# Fitting a nanobody to a bacterial NIPSNAP family protein

How does a binder grip a surface crowded with positive charge? This site on a bacterial NIPSNAP family protein mixes arginines and a lysine with nonpolar side chains, spread over helices, strands and a loop. Structures and outcomes alike are computed here, and no affinity is measured.

Target: MITCVIEYDIDPFQIQEFTRYAQAWPTIIERCGGDLTGYYVPHEGATTHGLALINFPSLAAYEQYRQALRQDPDAQKNIEFSRQTRCIRKECRSFLRRV

Starting nanobody: QVQLVESGGGLVQAGDSLRLSCAASGRTSSINAMAWFRQAPGKEREFVAAINLDDGDTYYADSVRGRFTISKDNAKNTVNLRMNSLKSEDTAIYYCAADRVWYEMFLDDPRFYDYWGQGTQVTVSS

Predicted complex (target, then binder):
Amino acid sequence: MITCVIEYDIDPFQIQEFTRYAQAWPTIIERCGGDLTGYYVPHEGATTHGLALINFPSLAAYEQYRQALRQDPDAQKNIEFSRQTRCIRKECRSFLRRV
Amino acid sequence: QVQLVESGGGLVQAGDSLRLSCAASGRTSSINAMAWFRQAPGKEREFVAAINLDDGDTYYADSVRGRFTISKDNAKNTVNLRMNSLKSEDTAIYYCAADRVWYEMFLDDPRFYDYWGQGTQVTVSS
């Protein structure tokens, strides 16, 4: 069991747009094979950071999930929304394991 | 607002090495992903390698892993592709691509790159 951790640097003038982006993902992620722990957006404080945690049994399962996302029309629309709004300034991805 | 210029292409023999360079100019401070793609005649554009300009992380297509190395020179806003052990199958036009976002899940998809160079020809003769 591994967890894909996605950390976002969000444009502070586009927090509402990032929130809409994040709200579209749970259904898409789960039908494509990801086990979503949660998608988090800024609430309080000075942060412009977002966070997503998605569990997979292996990196091979993650790669299958990536291929499913590439074919999913709603995933493509959501990513295009993020590109049009430029709500994401950077995303970083890492794979962690629970100890 | 970003211009990409490739250089270093040419005619080489199988087994040779070649180094491609991509110089970025314009509003480059917002670019976080740079990549190489290639297109052989009659084929679709194919991902080769990508590099994260912030942390230097790299990603390679399976067909070039171990033979090609992507690297960056932050001082010159330049990304390089060192191509070793070239094969005739590597013959293609090589394109530099860039985007503001490192979409780690879609690094190999040309639709996720906003900026493109004009390409440089690499021909590997047997």
């Amino acid at each position: 069991m591994i967890t894909c951790v996605i950390e976002y640097d969000i444009d502070p003038f586009q927090i509402q747009e990032f929130t809409r982006y994040a709200q579209a993902w749970p259904t898409i992620i789960e039908r494509c094979g990801g086990d979503l722990t949660g998608y988090y957006v800024p609430h309080e404080g000075a942060t412009t950071h977002g966070l997503a945690l998605i569990n997979f049994p292996s990196l091979a399962a993650y790669e299958q999930y990536r291929q499913a996302l590439r074919q999913d029309p709603d995933a493509q629309k959501n990513i295009e929304f993020s590109r049009q709004t430029r709500c994401i300034r950077k995303e970083c991805r890492s794979f962690l394991r629970r100890v | 607002q970003v211009q990409l210029v490739e250089s270093g292409g040419g005619l080489v023999q199988a087994g040779d090495s070649l180094r491609l360079s991509c110089a970025a100019s314009g509003r480059t401070s917002s670019i976080n992903a740079m990549a190489w793609f290639r297109q052989a005649p009659g084929k679709e554009r194919e991902f080769v390698a990508a590099i994260n300009l912030d942390d230097g992380d790299t990603y390679y297509a399976d067909s070039v892993r171990g033979r090609f190395t992507i690297s960056k020179d932050n001082a010159k806003n330049t990304v390089n592709l060192r191509m070793n052990s070239l094969k005739s199958e590597d013959t293609a036009i090589y394109y530099c691509a860039a985007d503001r976002v490192w979409y780690e899940m879609f690094l190999d998809d040309p639709r996720f790159y906003d900026y493109w160079g004009q390409g440089t020809q690499v021909t590997v003769s047997s």

Numbering runs sequentially along each chain, without an antibody scheme. All mutations are in the binder, and each mutant is compared with the parent sequence, the best design up to that point.

## CDR2 and the middle of CDR3

Q: Should I expect Y59R+R111I to boost binding?

A: No, a decline is predicted. In the parent sequence, Y59 in CDR2 hydrogen-bonds to target R66, and R111 in CDR3 to target Q76. The mutant cannot be placed reliably. Arginine may repel R66 and isoleucine has no polar group for Q76, but either mutation could be responsible.

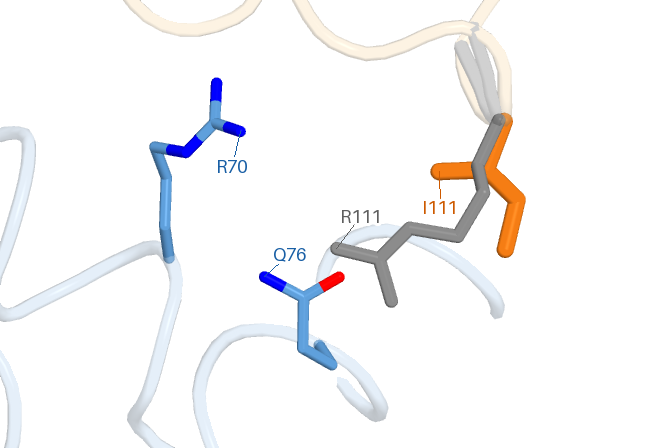
R111I near target R70 and Q76, overlaid on the parent's pose, with the old side chain gray, the new one orange and target residues blue. Throughout, dashed lines are the polar contacts of just the one model drawn; the text counts only contacts that most of the models share.

Q: Does N52D+M105Q improve or worsen binding?

A: It improves predicted binding and becomes the parent sequence. N52 has no stable partner, whereas D52 forms a salt bridge with target K90. M105 rests against target Y62, Y65, R66, L69 and R93; Q105 keeps R93, reaches I6 and hydrogen-bonds to E91. Binder E104 also gains a backbone pairing with target E91, though it loses a hydrogen bond to R93. Charge matching and a closer fit to the strand may both contribute.

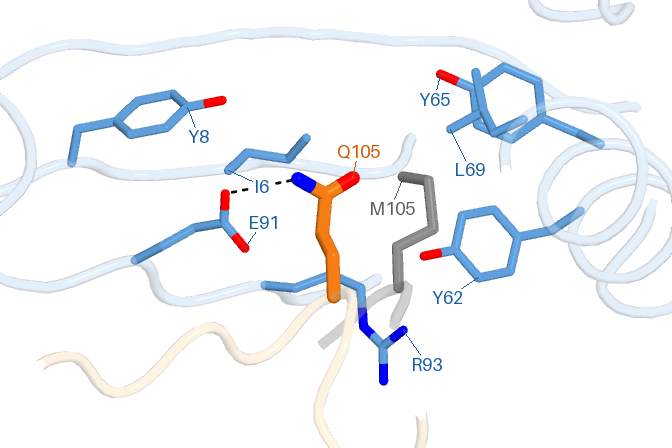
M105Q among target I6, Y8, Y62, Y65, L69, E91 and R93.

Q: Is E104N likely to gain or lose affinity?

A: It is predicted to lose a great deal. E104 pairs with the backbone of target E91 and lies against C92 and R93, while the mutant has no dependable pose. Asparagine is shorter and neutral, so it may suit the neighboring arginine less well.

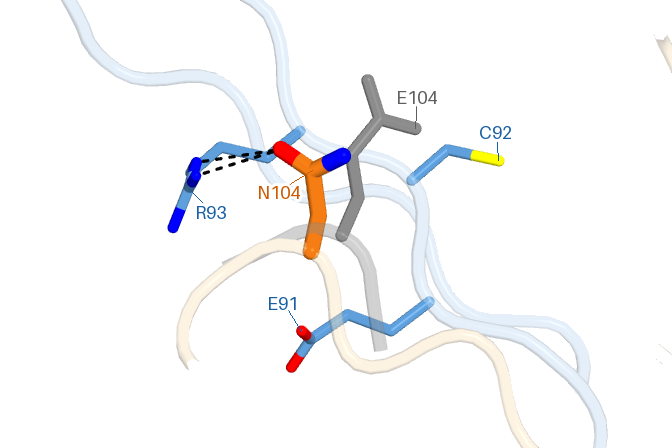
E104N beside target E91, C92 and R93.

Q: Might D52Q+D55Y bind more poorly?

A: Yes, much poorer binding is expected. Both CDR2 aspartates form salt bridges with target K90, and the mutant's placement is uncertain. Removing two negative charges beside a lysine is a plausible cause, though their shares cannot be separated here.

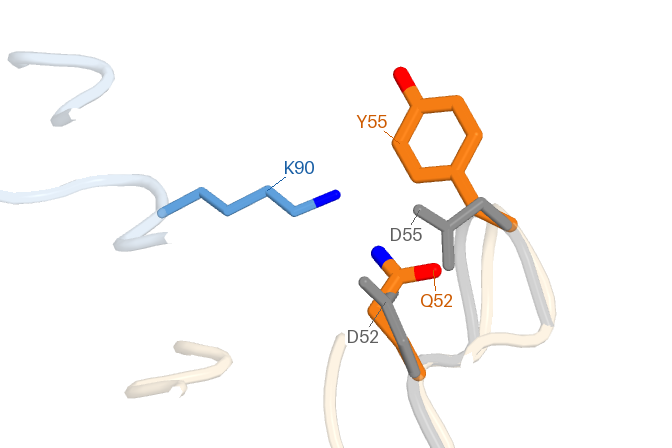
D52Q and D55Y near target K90, overlaid on the parent's pose.

Q: In short, what is the expected effect of E104S?

A: It is expected to diminish binding. Serine keeps the contacts with target C92 and R93 and makes hydrogen bonds to E91 and R93, but binder W102 stops resting on target K90, and Q105 on E91. Like asparagine, serine lacks glutamate's reach and charge, which extra hydrogen bonds apparently cannot replace.

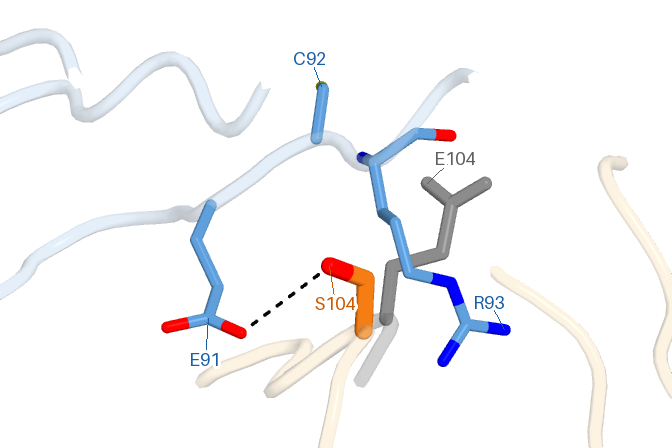
E104S beside target E91, C92 and R93.

Q: What happens when the binder carries W102H+R111E?

A: Predicted binding deteriorates sharply, and no convincing pose emerges. W102 covers target K90 and pairs with the backbone of E91, while R111 only grazes target R70, Q76 and R83. The smaller ring, the charge reversal or both could be at fault.

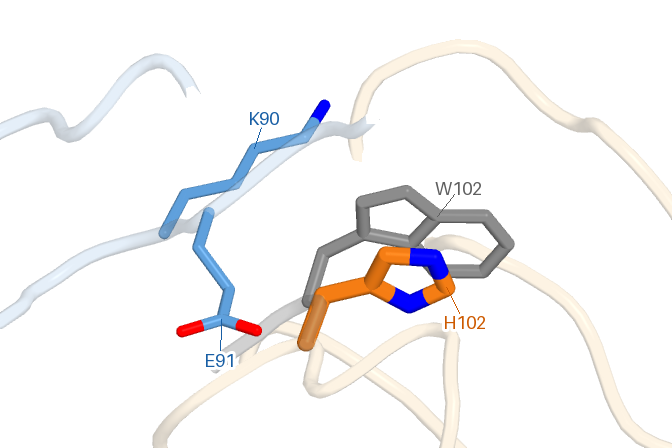
W102H beside target K90 and E91.

## The flanks of CDR3 and the CDR2 aspartates

Q: Should I expect D99I+V101W to boost binding?

A: No, expect a steep decline. D99 forms a salt bridge with target R83, and V101 sits against target I88 and R89. The mutant's position is unresolved. Isoleucine cannot pair with a charge and tryptophan may crowd the valine's space, but neither is tested alone.

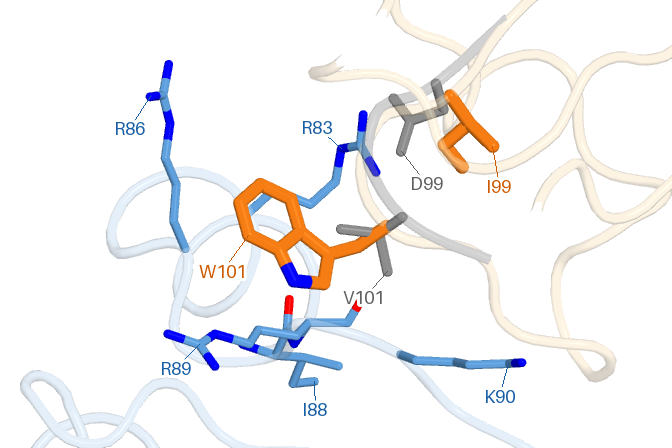
D99I and V101W near target R83, R86, I88, R89 and K90, overlaid on the parent's pose.

Q: Does D52G+D114S improve or worsen binding?

A: It greatly worsens predicted binding, leaving no trustworthy pose. The mutations remove salt-bridge partners for target K90 and R83, respectively. The result fits a need for acidic side chains without showing which matters more.

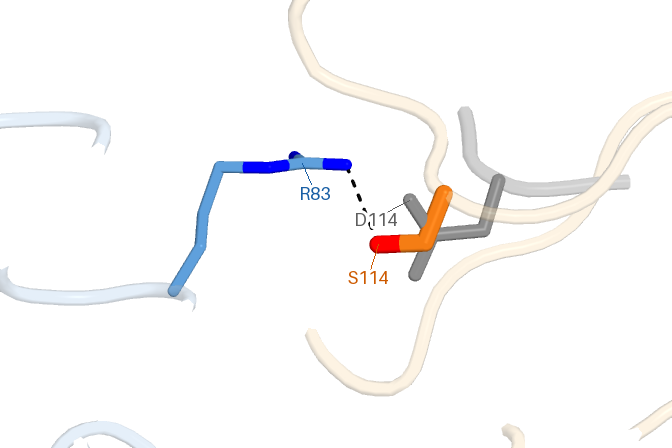
D114S near target R83.

Q: Is F112L likely to gain or lose affinity?

A: It is predicted to gain, and is carried forward. F112 contacts I79 on a target helix. Leucine keeps that contact, adds one with R83 and hydrogen-bonds to R83 through its backbone, while binder R111 settles against target Q76. A branched side chain may fit this helix better than a flat ring.

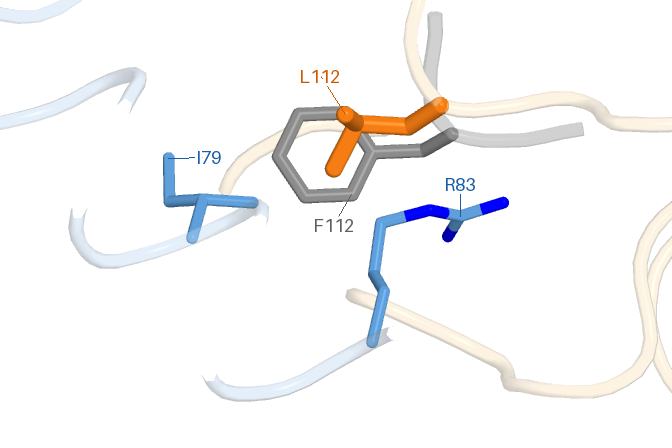
F112L against target I79 and R83.

Q: Might Y113F bind more poorly?

A: No, predicted binding is similar, and the parent sequence stays. Y113 only brushes target R83, and phenylalanine has no lasting contact. The hydroxyl appears dispensable.

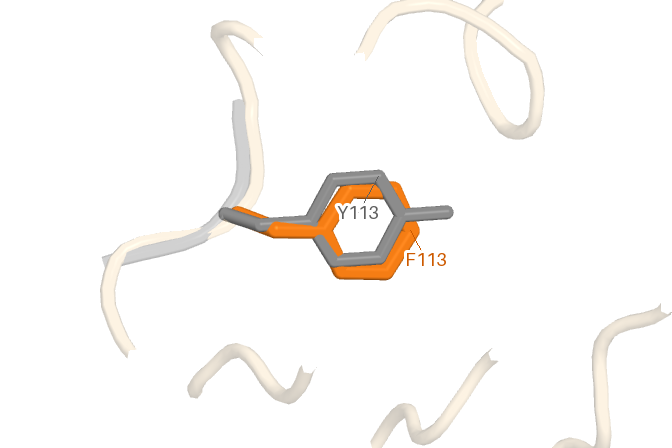
Y113F, with no target residue near enough to draw.

Q: Briefly, what is the expected effect of D55Y?

A: It is expected to diminish binding greatly. Tyrosine still touches target K90, and binder Y103 gains a hydrogen bond to target S82, but the D55 salt bridge is gone. This single mutation suggests that the lysine needs a countercharge more than a covering ring.

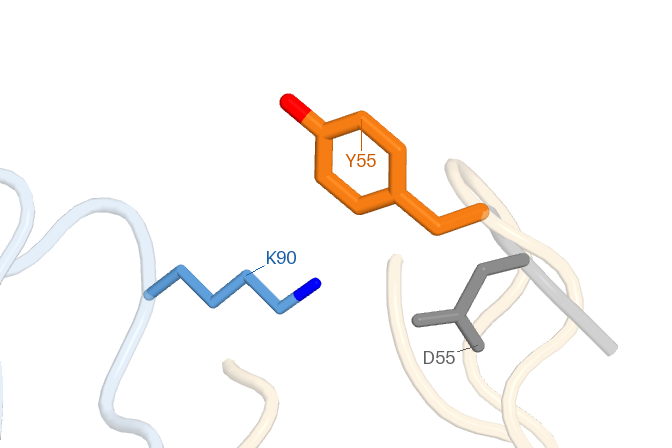
D55Y beside target K90.

Q: What happens when the binder carries Y113S?

A: Predicted binding falls steeply. Tyrosine hardly reaches the target and serine has no stable contact, so direct contacts do not explain it. Elsewhere, binder D57 replaces D54 at target K90, R111 leaves target Q76, and R100 nears the like-charged target R83. Since phenylalanine is tolerated, the ring may support the shape of CDR3.

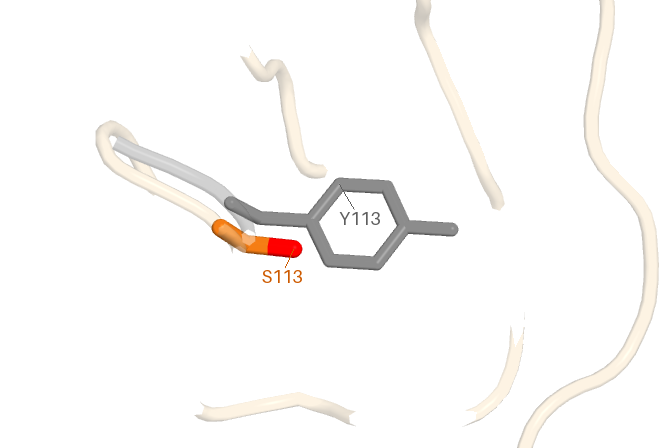
Y113S, with no target residue within drawing range.

Q: Should I expect L112A to boost binding?

A: No, a large decline is predicted. L112 lies against target I79 and R83, and the alanine mutant has no reliable placement. Considering all three side chains tried here, this spot seems to need nonpolar bulk, with leucine fitting best.

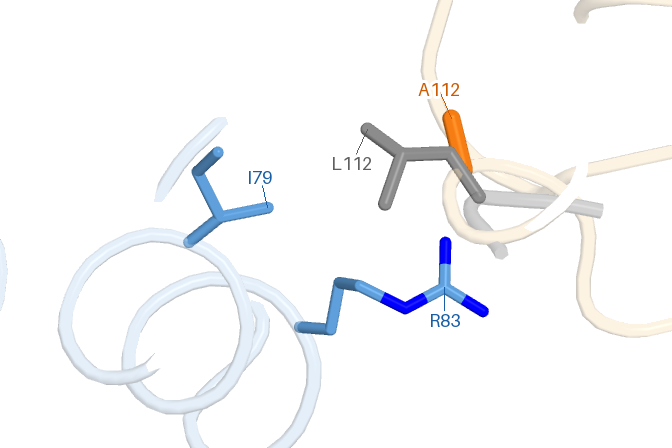
L112A near target I79 and R83.

Q: Does R100D improve or worsen binding?

A: It worsens predicted binding. R100 rests against R86 in a target loop despite their like charges, and aspartate replaces that contact with a salt bridge. Charge alone would favor the mutation, so arginine's long side chain may supply packing or loop support that matters more.

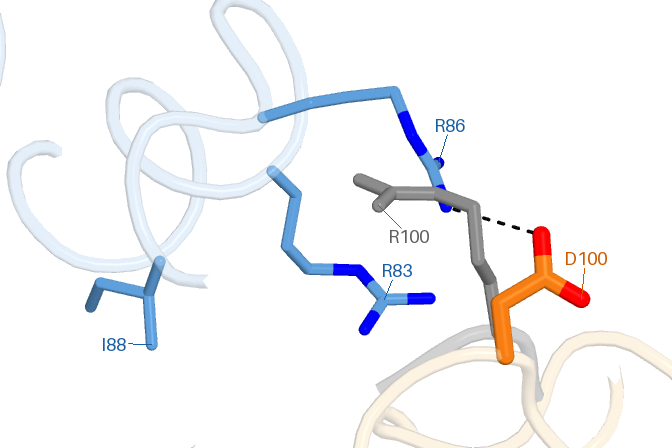
R100D near target R83, R86 and I88.

## CDR3 between the target's helices and strands

Q: Is Y103Q+D109Q likely to gain or lose affinity?

A: It is predicted to gain, and becomes the parent sequence. Y103 lies against target R83 and hydrogen-bonds to it; Q103 hydrogen-bonds to both R83 and E91, linking helix and strand. Residue 109 only skims target R70 and Q76 either way. Binder D57 takes over from D54 at target K90, Y59 gains a hydrogen bond to target R93, and E104 loses some strand contacts. The Q103 link is a plausible reason, but it is not isolated.

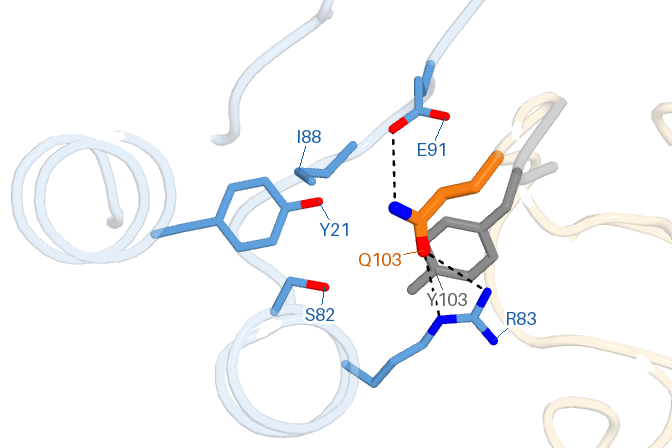
Y103Q among target Y21, S82, R83, I88 and E91.

Q: Might Y59N+F106W bind more poorly?

A: No, it is predicted to bind better and is carried forward. N59 gives up tyrosine's hydrogen bond to target R93. F106 contacts target I79, whereas W106 also reaches W25 and L69, and binder R111 gains a salt bridge with target E80. The larger ring may fill this nonpolar patch better, though the credit belongs to the pair.

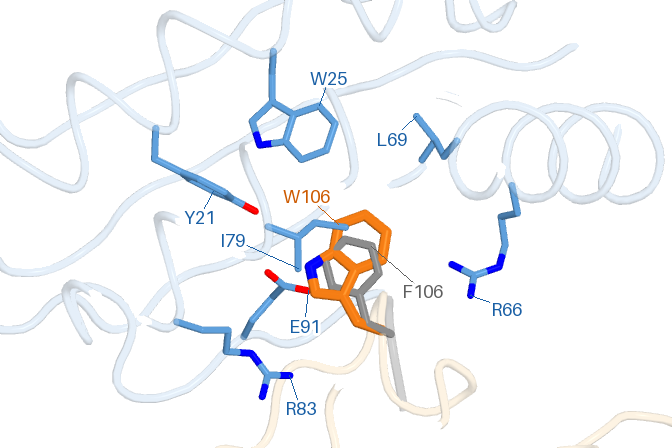
F106W among target Y21, W25, R66, L69, I79, R83 and E91.

Q: What is the expected effect of W102K?

A: It is expected to diminish binding severely, with no credible pose. W102 covers target K90 and pairs with the backbone of E91. Lysine removes the broad ring and brings a like charge toward K90. The histidine double mutant is also consistent with a need for that large ring.

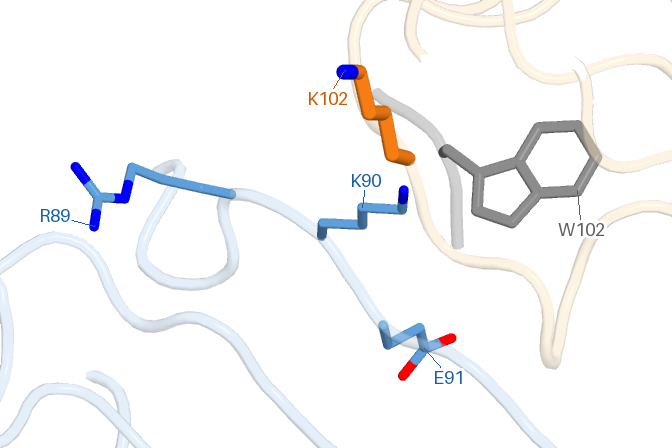
W102K beside target R89, K90 and E91.

Q: What happens when the binder carries D108I?

A: Predicted binding deteriorates greatly. D108 forms salt bridges with both R66 and R70 of the target, while isoleucine merely grazes R70. Binder E104 also loses its packing against target R93. The two arginines probably need an acidic partner.

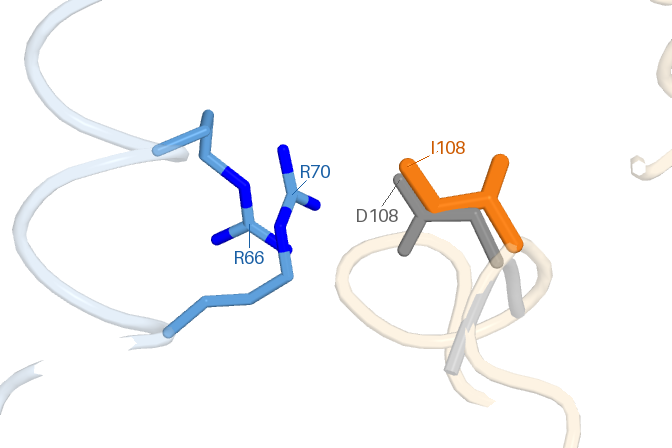
D108I near target R66 and R70.

## What this target wants

The best design carries N52D+Y59N+Y103Q+M105Q+F106W+D109Q+F112L. It is predicted to bind far better than the start, and its interface is modelled with confidence.

Final sequence: QVQLVESGGGLVQAGDSLRLSCAASGRTSSINAMAWFRQAPGKEREFVAAIDLDDGDTNYADSVRGRFTISKDNAKNTVNLRMNSLKSEDTAIYYCAADRVWQEQWLDQPRLYDYWGQGTQVTVSS

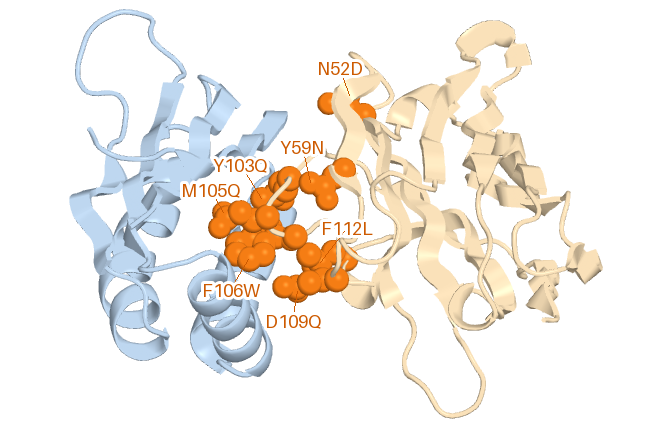
The final complex, with the target pale blue, the binder pale orange and side chains that differ from the start as orange spheres.

The predictions favor acidic side chains facing the target's positive charges: binder D52, D55 and D57 around K90, D99 at R83, and D108 between R66 and R70. Of these, D55 and D108 have support from single mutations.

Along the target strand, they favor a broad tryptophan at binder position 102 and glutamate at 104, both pairing with the backbone of target E91. Glutamines at 103 and 105 hydrogen-bond to that residue, though each arrives with a second mutation. Against the helices, they favor nonpolar bulk: leucine at 112 on target I79 and, less certainly, tryptophan at 106 reaching target W25 and L69.

The changes to avoid are removing the charge at binder positions 55, 104 or 108, putting lysine at 102, shrinking 112 to alanine and losing the ring at 113. Charge matching also has limits, since arginine at binder position 100 is favored over an aspartate that pairs with target R86.